Client: The target is the DUF5331 domain-containing protein from Cyanophyceae, and the binder is a nanobody. Residues are numbered sequentially along each chain.
Target sequence: MGEYLLHQLTFFKMQFEQELEKLKNDLKEKWIDHCQRNKDWICQYMSDKNLWISTGEDVEQSLVENNPDEVFSKWDPSRPDSNFVIGVISSFDTEVQALLRFAMGLSKNPNIIIYSLGLHFDPFLEIARRELNGQQQATLLPATSELDDIREQIKLQNGEIT
Starting nanobody sequence: QVQLVESGGGLVQAGGSLRLSCAASGSTGTFVSMGWYRQAPGKQRELVATITSGGSTTYADSVKGRFTISRDNAKNTVYLQMNSLKPEDTAVYYCRHLEIRLRLLDGYWGQGTQVTVSS

Here is the predicted structure of the unmutated complex.
Amino acid sequence: MGEYLLHQLTFFKMQFEQELEKLKNDLKEKWIDHCQRNKDWICQYMSDKNLWISTGEDVEQSLVENNPDEVFSKWDPSRPDSNFVIGVISSFDTEVQALLRFAMGLSKNPNIIIYSLGLHFDPFLEIARRELNGQQQATLLPATSELDDIREQIKLQNGEIT
Amino acid sequence: QVQLVESGGGLVQAGGSLRLSCAASGSTGTFVSMGWYRQAPGKQRELVATITSGGSTTYADSVKGRFTISRDNAKNTVYLQMNSLKPEDTAVYYCRHLEIRLRLLDGYWGQGTQVTVSS
């Protein structure tokens, strides 16, 4: 009896953790895509209003070495203000709204909410990482401006394995 | 707003050479990377070569040893020296320029220059 129940609880825990991780990964991609599409006005607004939050991330040594003009060595990884992020992601879809309600049930502190959602990172540094890493994987990953079209083609070729 | 002008394309016999140029104007950011991509009819666009502001280069396996990318920083111009050209190198070649301004990585494309290699 106790051993059977423990196995059942273990299976349910694994399924919940997989679903939660999928939702957080989906949210991360939606947030990055939103930041990419809106980068000019978001970055200007965060700077004009002094609404950047430092993330404490490290910038990769390879980025610094490949670009010695001090752009990456002086980059202070930062993200938009937590209330701005919450306001934006609340409009994405019902799955994000459910995840946000779950995180808000755990804390009323906006910074902790963003941290728990896995969004305490610099989305613009991540966008730069993805474009620059794509260039170093030459024949299989074209330029970022074509990336969305190629992602759809890769999904079709591989039967939506990604 | 960056504008890219490619030049140096044309028709060449197999085994020949061409030198492509791409001049960037209107840059307001800090240069990060420039590169060349190519697209043959009915095929996906592929990376050919890149060069970073630090001078690091990468090449597609299909062009290693035959193509050389270089940059003149004073002219904001990237070059692709293409030697030992093959018919399979026939494509439209596109320049791409990456720069950072106000924490943003901005990418720009040229209009493309045709390279045709006859057997």
């Amino acid at each position: 009896m106790g051993e059977y129940l423990l196995h059942q609880l273990t299976f349910f825990k694994m399924q919940f953790e997989q679903e939660l991780e999928k939702l957080k990964n989906d949210l991360k991609e939606k947030w990055i895509d939103h930041c990419q599409r809106n980068k000019d006005w978001i970055c200007q607004y965060m700077s004009d209003k002094n609404l950047w939050i430092s993330t404490g991330e490290d910038v990769e040594q390879s980025l610094v070495e490949n670009n010695p003009d001090e752009v990456f060595s002086k980059w202070d990884p930062s993200r938009p203000d937590s209330n701005f992020v919450i306001g934006v992601i609340s409009s994405f879809d019902t799955e994000v709204q459910a995840l946000l309600r779950f995180a808000m049930g755990l804390s009323k502190n906006p910074n902790i909410i963003i941290y728990s959602l896995g969004l305490h990172f610099d989305p613009f540094l991540e966008i730069a990482r993805r474009e620059l890493n794509g260039q170093q994987q030459a024949t299989l990953l074209p330029a970022t401006s074509e990336l969305d079209d190629i992602r759809e083609q890769i999904k079709l070729q591989n039967g939506e394995i990604t | 707003q960056v504008q890219l002008v490619e030049s140096g394309g044309g028709l060449v016999q197999a085994g020949g050479s061409l030198r492509l140029s791409c001049a960037a104007s209107g840059s307001t950011g800090t240069f990060v990377s420039m590169g060349w991509y190519r697209q043959a009819p009915g095929k996906q666009r592929e990376l050919v070569a890149t060069i970073t502001s630090g001078g690091s280069t990468t090449y597609a396996d299909s062009v290693k040893g035959r193509f050389t990318i270089s940059r003149d920083n004073a002219k904001n111009t990237v070059y692709l020296q293409m030697n030992s050209l093959k018919p399979e190198d026939t494509a439209v070649y596109y320049c791409r320029h990456l720069e950072i301004r106000l924490r943003l990585l901005d990418g720009y494309w040229g209009q493309g220059t045709q390279v045709t290699v006859s057997s």
All structures and binding effects discussed here are computed predictions, not laboratory measurements.

Client: The first mutant is S53W, in CDR2. What happens when a small polar residue becomes a large aromatic one?

Consultant: It ranks worse, so the starting sequence remains the working design. S53 hydrogen-bonds to the target's N67. The model can't place W53 reliably, so its new contacts are unknown. A likely reason is size: tryptophan is far bulkier than serine and may not fit where S53 sits.

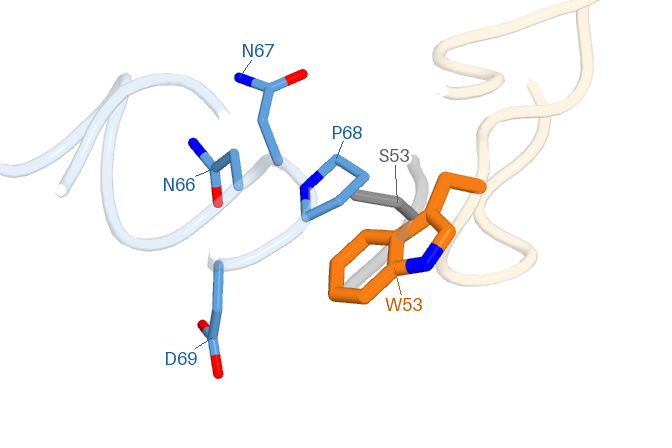
S53W in close-up, with the old side chain gray, the new one orange, and target residues N66, N67, P68 and D69 blue. Only one of the repeated predictions is pictured each time, with dashes for its possible hydrogen bonds; only those that persist from model to model count as bonds in the text.

Client: Next is S33K, in CDR1. Does a long, positively charged side chain suit that position?

Consultant: The predicted effect is negative, and the working design is unchanged. S33 hydrogen-bonds to the target's Q135. K33 has no dependable modelled position, so we can't say what it touches instead. Lysine is much longer than serine and brings a charge, which may be hard to accommodate beside a neutral glutamine.

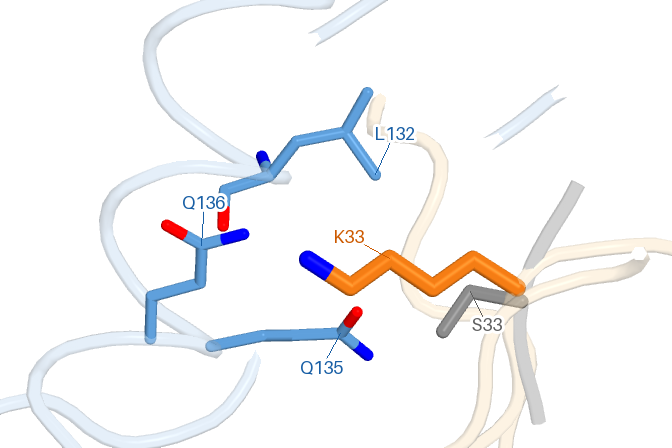
S33K laid onto the earlier design's pose, near target residues L132, Q135 and Q136.

Client: In CDR3, L104I keeps the same atoms but moves the branch point. Does so small a replacement matter?

Consultant: Predicted affinity rises, and L104I enters the working design. Both side chains pack against the target's K39, D40 and C43, so the contact list doesn't explain the gain. The binder does settle slightly differently on the target, and isoleucine's different shape may suit this patch better.

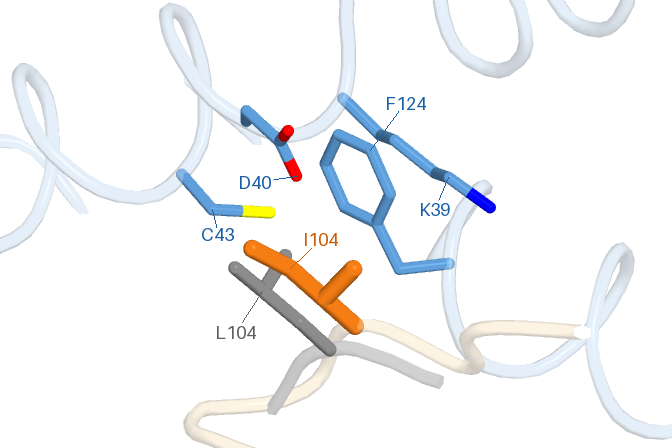
L104I in close-up, with target residues K39, D40, C43 and F124.

Client: Now L98E, also in CDR3. What does swapping a greasy side chain for an acidic one do?

Consultant: This mutant ranks worse and isn't carried forward. L98 only brushes the target's L132 and Q135, whereas E98 lies close to the target's E131. Two negative charges repel, which probably contributes to the loss. The pose also shifts: the binder's L105 gains packing on L132, while its Q44 loses packing on the target's L140.

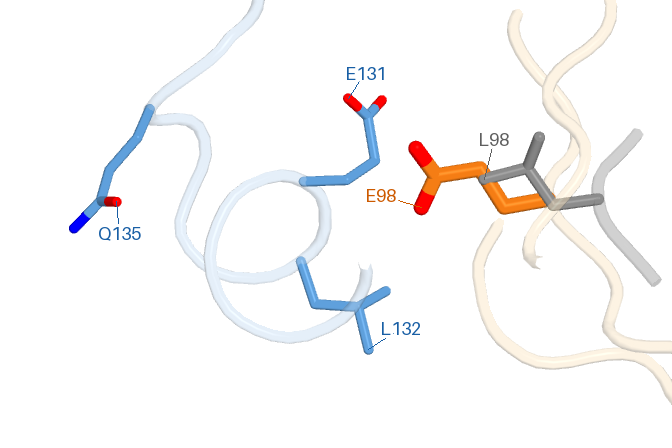
L98E in close-up, with target residues E131, L132 and Q135.

Client: F31L, in CDR1, trades an aromatic ring for a smaller hydrophobic side chain. Is the ring needed?

Consultant: Predicted affinity falls, so the working design keeps F31. The direct contacts offer little explanation, because F31 and L31 both make only slight contact with the target's N67 and D69. The visible difference is elsewhere: the pose moves and the binder's Q44 no longer packs on L140.

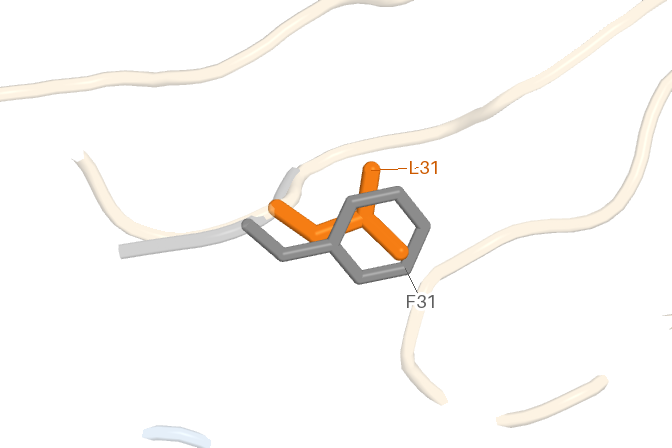
F31L in close-up, with no target residue near enough to be drawn.

Client: The next mutant has two replacements, V32N in CDR1 and L105D in CDR3. Can these hydrophobic positions turn polar and acidic?

Consultant: Together they rank far worse, and neither is kept. V32 packs on the target's L132, and its backbone hydrogen-bonds to N67. L105 packs on A128 and E131, with a backbone hydrogen bond to K39. The model places neither new side chain confidently. Losing two hydrophobic side chains plausibly hurts, but the pair can't show which replacement does more damage.

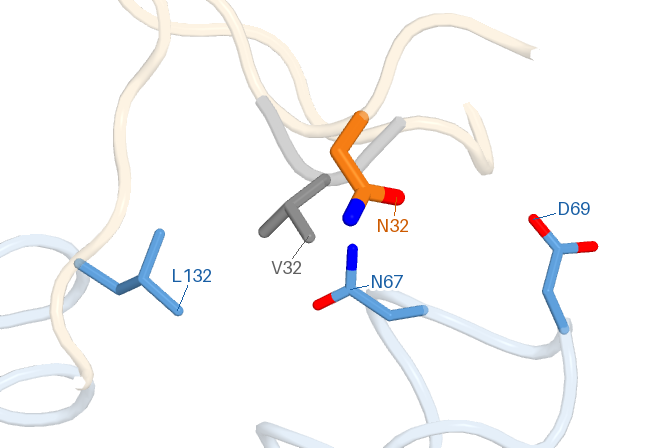
V32N laid onto the earlier design's pose, near target residues N67, D69 and L132.

Client: Another pair: F31S in CDR1 with R103F in CDR3. How does it fare?

Consultant: The predicted effect is strongly negative, leaving the working design as it was. F31 makes only light contact with N67 and D69. R103 does much more: it packs on the target's W52 and W75, hydrogen-bonds to the backbone of D76 and forms a salt bridge with D122. Neither replacement has a trustworthy position. Phenylalanine can't replace the arginine's charge, a probable part of the loss, but this pair doesn't divide the blame.

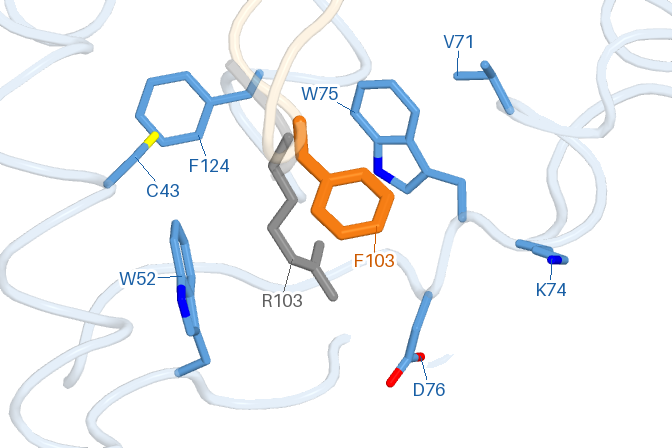
R103F in close-up, with target residues C43, W52, V71, K74, W75, D76 and F124.

Client: What about R103T together with I104S, two smaller polar residues side by side in CDR3?

Consultant: This mutant ranks far worse, so R103 and I104 both stay. The working design has R103's contacts with W52, W75, D76 and D122, next to I104's packing on K39, D40 and C43. The replacements' positions are uncertain. Threonine lacks arginine's charge and serine lacks isoleucine's hydrophobic bulk, so both could contribute, though their shares are unknown.

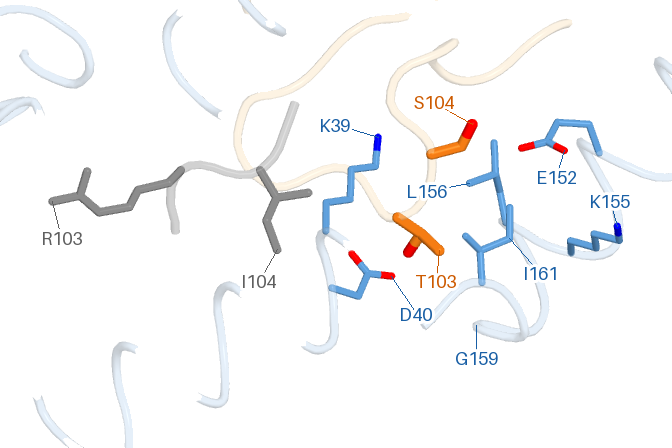
R103T and I104S laid onto the earlier design's pose, near target residues K39, D40, E152, K155, L156, G159 and I161.

Client: Back in CDR2, S56Q and T58V are made together. One lengthens a polar side chain; the other makes a position more hydrophobic. What is the result?

Consultant: The pair ranks better, and both replacements join the working design. S56 hydrogen-bonds to the target's N66, while Q56 packs against that residue instead. T58 only grazes Q136, but V58 packs on it. Fuller packing may help, although the pose also shifts and the benefit can't be assigned to either replacement alone.

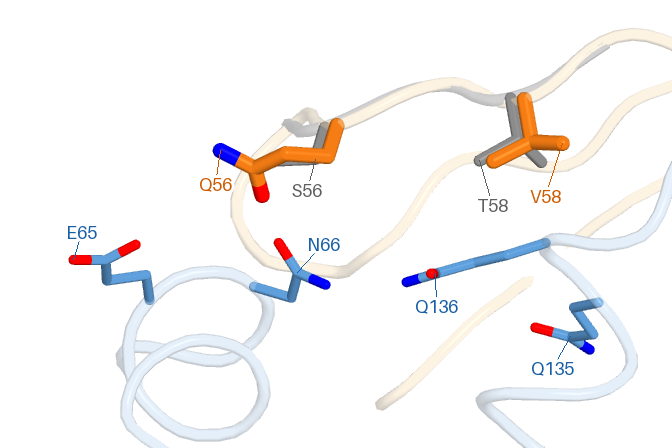
T58V and S56Q in close-up, with target residues E65, N66, Q135 and Q136.

Client: I104Y and L105F put two aromatic rings next to each other in CDR3. Does the extra size pay off?

Consultant: No, predicted affinity falls, and the working design retains I104 and L105. Yet the contacts grow. I104 packs on K39 and C43, and Y104 adds D40. F105 keeps the backbone hydrogen bond to K39 and the packing on A128 and E131, then adds F72 and L132. The contact list therefore doesn't explain the loss; strain from fitting two larger side chains is only a possibility.

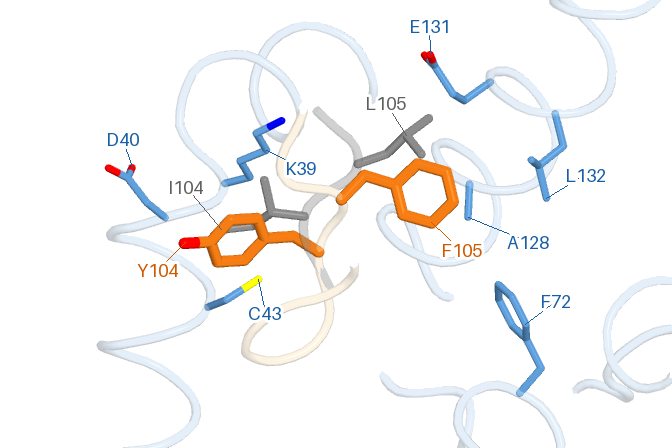
L105F and I104Y in close-up, with target residues K39, D40, C43, F72, A128, E131 and L132.

Client: G107L, near the end of CDR3, gives a glycine a sizeable side chain. Is there room?

Consultant: The mutant ranks far worse, and G107 remains. Glycine barely meets the target's E152, and L107 barely meets E131, so the direct contact is minor either way. The larger changes are at other binder positions: T50 loses its packing on Q135, and D106 loses its salt bridge with K39. The added bulk may be what disturbs the pose.

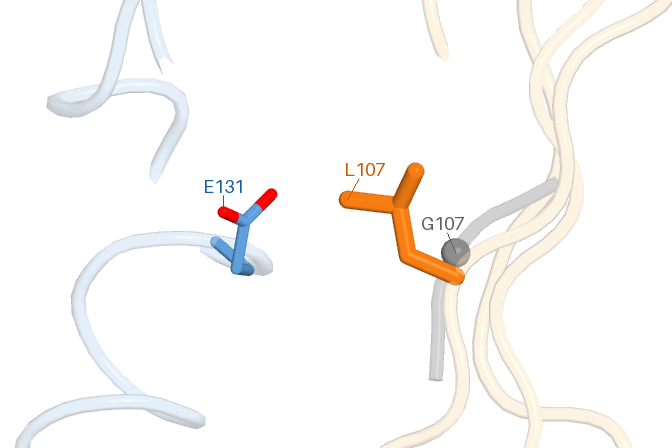
G107L in close-up, with target residue E131.

Client: I100V trims a hydrophobic side chain in CDR3. Is the lost bulk noticeable?

Consultant: Hardly: it ranks about the same, and the working design keeps I100. Isoleucine packs on the target's V71, F72 and W75; valine still reaches V71 and W75 but not F72. Both are branched and hydrophobic, which probably explains the tolerance.

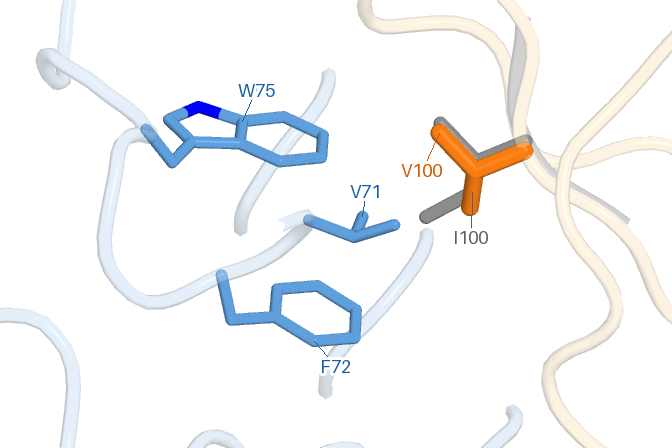
I100V in close-up, with target residues V71, F72 and W75.

Client: R103F now appears by itself. What does it show without a change at F31?

Consultant: It ranks worse alone, so R103 stays. F103 still packs on W75, but the packing on W52, the hydrogen bond to D76's backbone and the salt bridge with D122 all disappear. The ring apparently doesn't make up for the missing charge. R103F is therefore harmful on its own, though that doesn't measure what F31S added to the earlier pair.

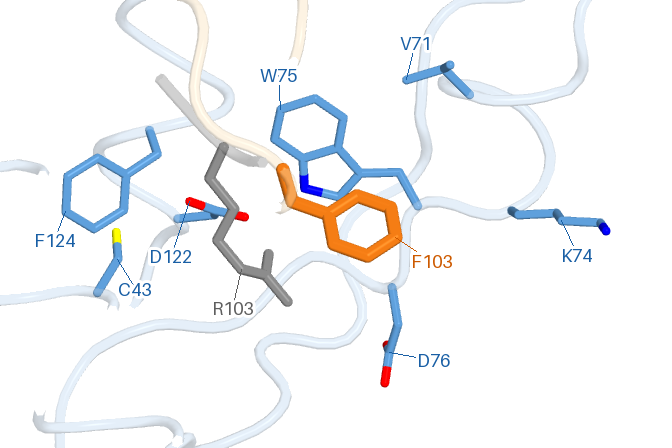
R103F in close-up, with target residues C43, V71, K74, W75, D76, D122 and F124.

Client: R96H, in CDR3, swaps arginine for a smaller, less strongly basic residue. Can histidine do the job?

Consultant: The predicted effect is negative by a wide margin, and R96 is retained. R96 forms a salt bridge with the target's E131. H96 makes only faint contact with E131 and Q135, and the pose shifts. Histidine is shorter and often uncharged, so loss of that charge pairing is a reasonable explanation.

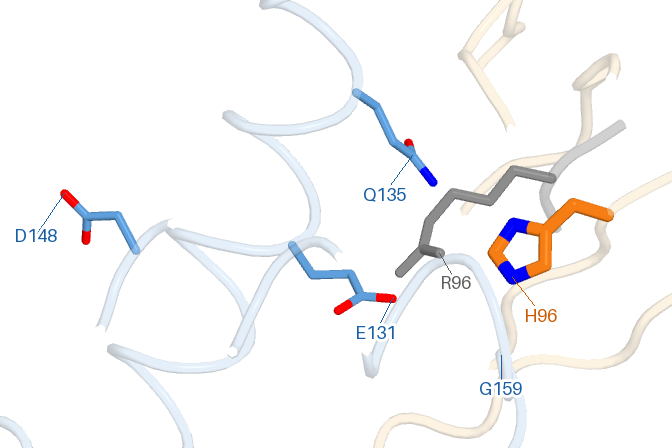
R96H in close-up, with target residues E131, Q135, D148 and G159.

Client: R103Y offers an aromatic ring with a polar hydroxyl. Does that rescue the position?

Consultant: Predicted affinity falls here too, and the working design keeps R103. Y103 packs on W75 but loses W52, the D76 backbone hydrogen bond and the D122 salt bridge. As with phenylalanine, the missing positive charge is the likeliest problem; a hydroxyl doesn't replace it.

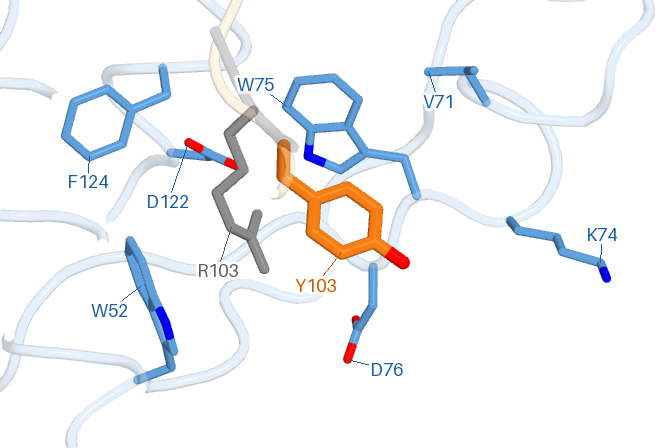
R103Y in close-up, with target residues W52, V71, K74, W75, D76, D122 and F124.

Client: T52N, in CDR2, exchanges one modest polar residue for another. Are they interchangeable?

Consultant: Not according to the prediction: this mutant ranks far worse, and T52 stays. Both side chains hydrogen-bond to the backbone of the target's N66, but only T52 also packs on N66. Asparagine lacks threonine's methyl group, which may account for the lost packing. The pose shifts too, and the contacts alone hardly explain so large a drop.

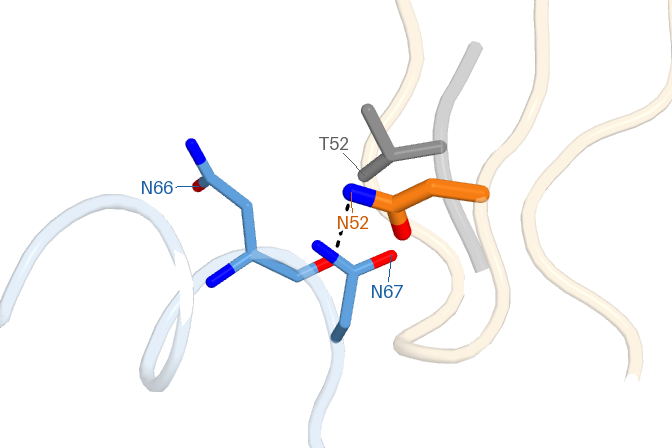
T52N in close-up, with target residues N66 and N67.

Client: D106P, in CDR3, replaces an acidic residue with a rigid, uncharged one. What follows?

Consultant: It ranks far worse, so D106 remains in the working design. D106 forms a salt bridge with the target's K39, despite sitting near the like-charged D40. P106 can't be positioned with confidence, but proline has no charge to offer K39, a likely part of the loss.

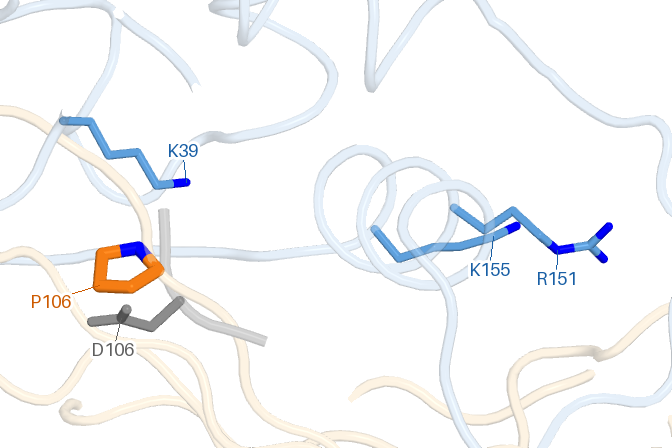
D106P in close-up, with target residues K39, R151 and K155.

Client: And L102Q, in CDR3, turns a hydrophobic residue polar. Does it help or hurt?

Consultant: It ranks better and becomes part of the working design. L102 has no lasting contact with the target, and Q102 only skims W75. Nearby, the binder's R103 gains packing on F124 but gives up its hydrogen bond to D76's backbone. A polar side chain may simply suit a position with so little hydrophobic contact; the contacts don't settle it.

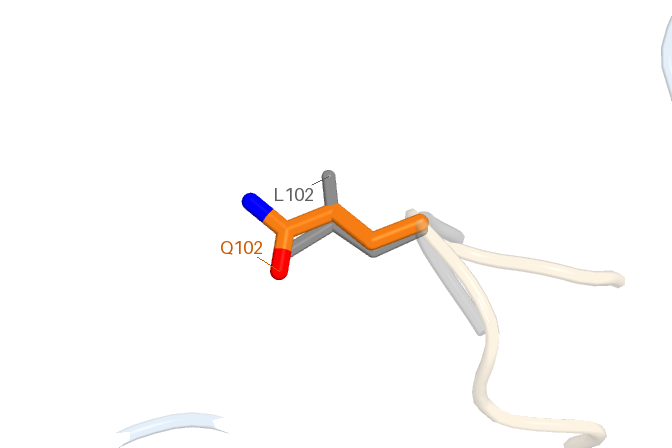
L102Q in close-up, with no target residue near enough to be drawn.

Client: Which design finishes as the overall best?

Consultant: It is the one carrying L104I, S56Q, T58V and L102Q. It ranks far better than the start, and its modelled interface is held with moderate confidence.
Final nanobody sequence: QVQLVESGGGLVQAGGSLRLSCAASGSTGTFVSMGWYRQAPGKQRELVATITSGGQTVYADSVKGRFTISRDNAKNTVYLQMNSLKPEDTAVYYCRHLEIRQRILDGYWGQGTQVTVSS

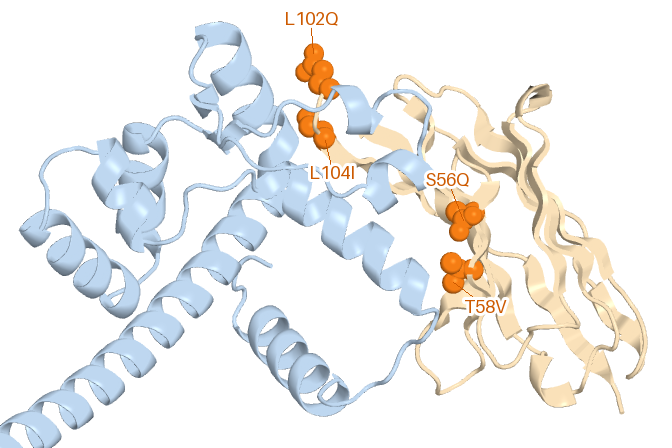
The whole final complex, with the target pale blue, the binder pale orange, and the side chains that differ from the start shown as orange spheres.

Client: So what does this target want from a binder?

Consultant: The predictions favor charges matched to the target's own. R96 faces E131, R103 faces D122 and D106 faces K39; every replacement tried at these positions ranks worse. R103 also packs among aromatic residues, but a ring alone doesn't substitute for it. An acid at position 98, near E131, is best avoided.

Between those charges, the predictions favor compact hydrophobic side chains. Isoleucine beats leucine at 104, and valine roughly matches isoleucine at 100. Leucine at 105 looks worth keeping, though its replacements were only tested in pairs, as was the loss of V32. Larger aromatics at 104 and 105 together rank worse despite added contacts, so more contact isn't automatically better.

Around N66, N67 and Q135, the predictions favor small polar residues: S33, T52 and S53. Avoid lysine at 33, tryptophan at 53 and even asparagine at 52. Q56 and V58 work as a pair, with their separate merits unresolved. F31 is preferred over leucine, for reasons the contacts leave unclear. Finally, keep G107 free of leucine's bulk, and consider glutamine at 102, where the side chain hardly meets the target.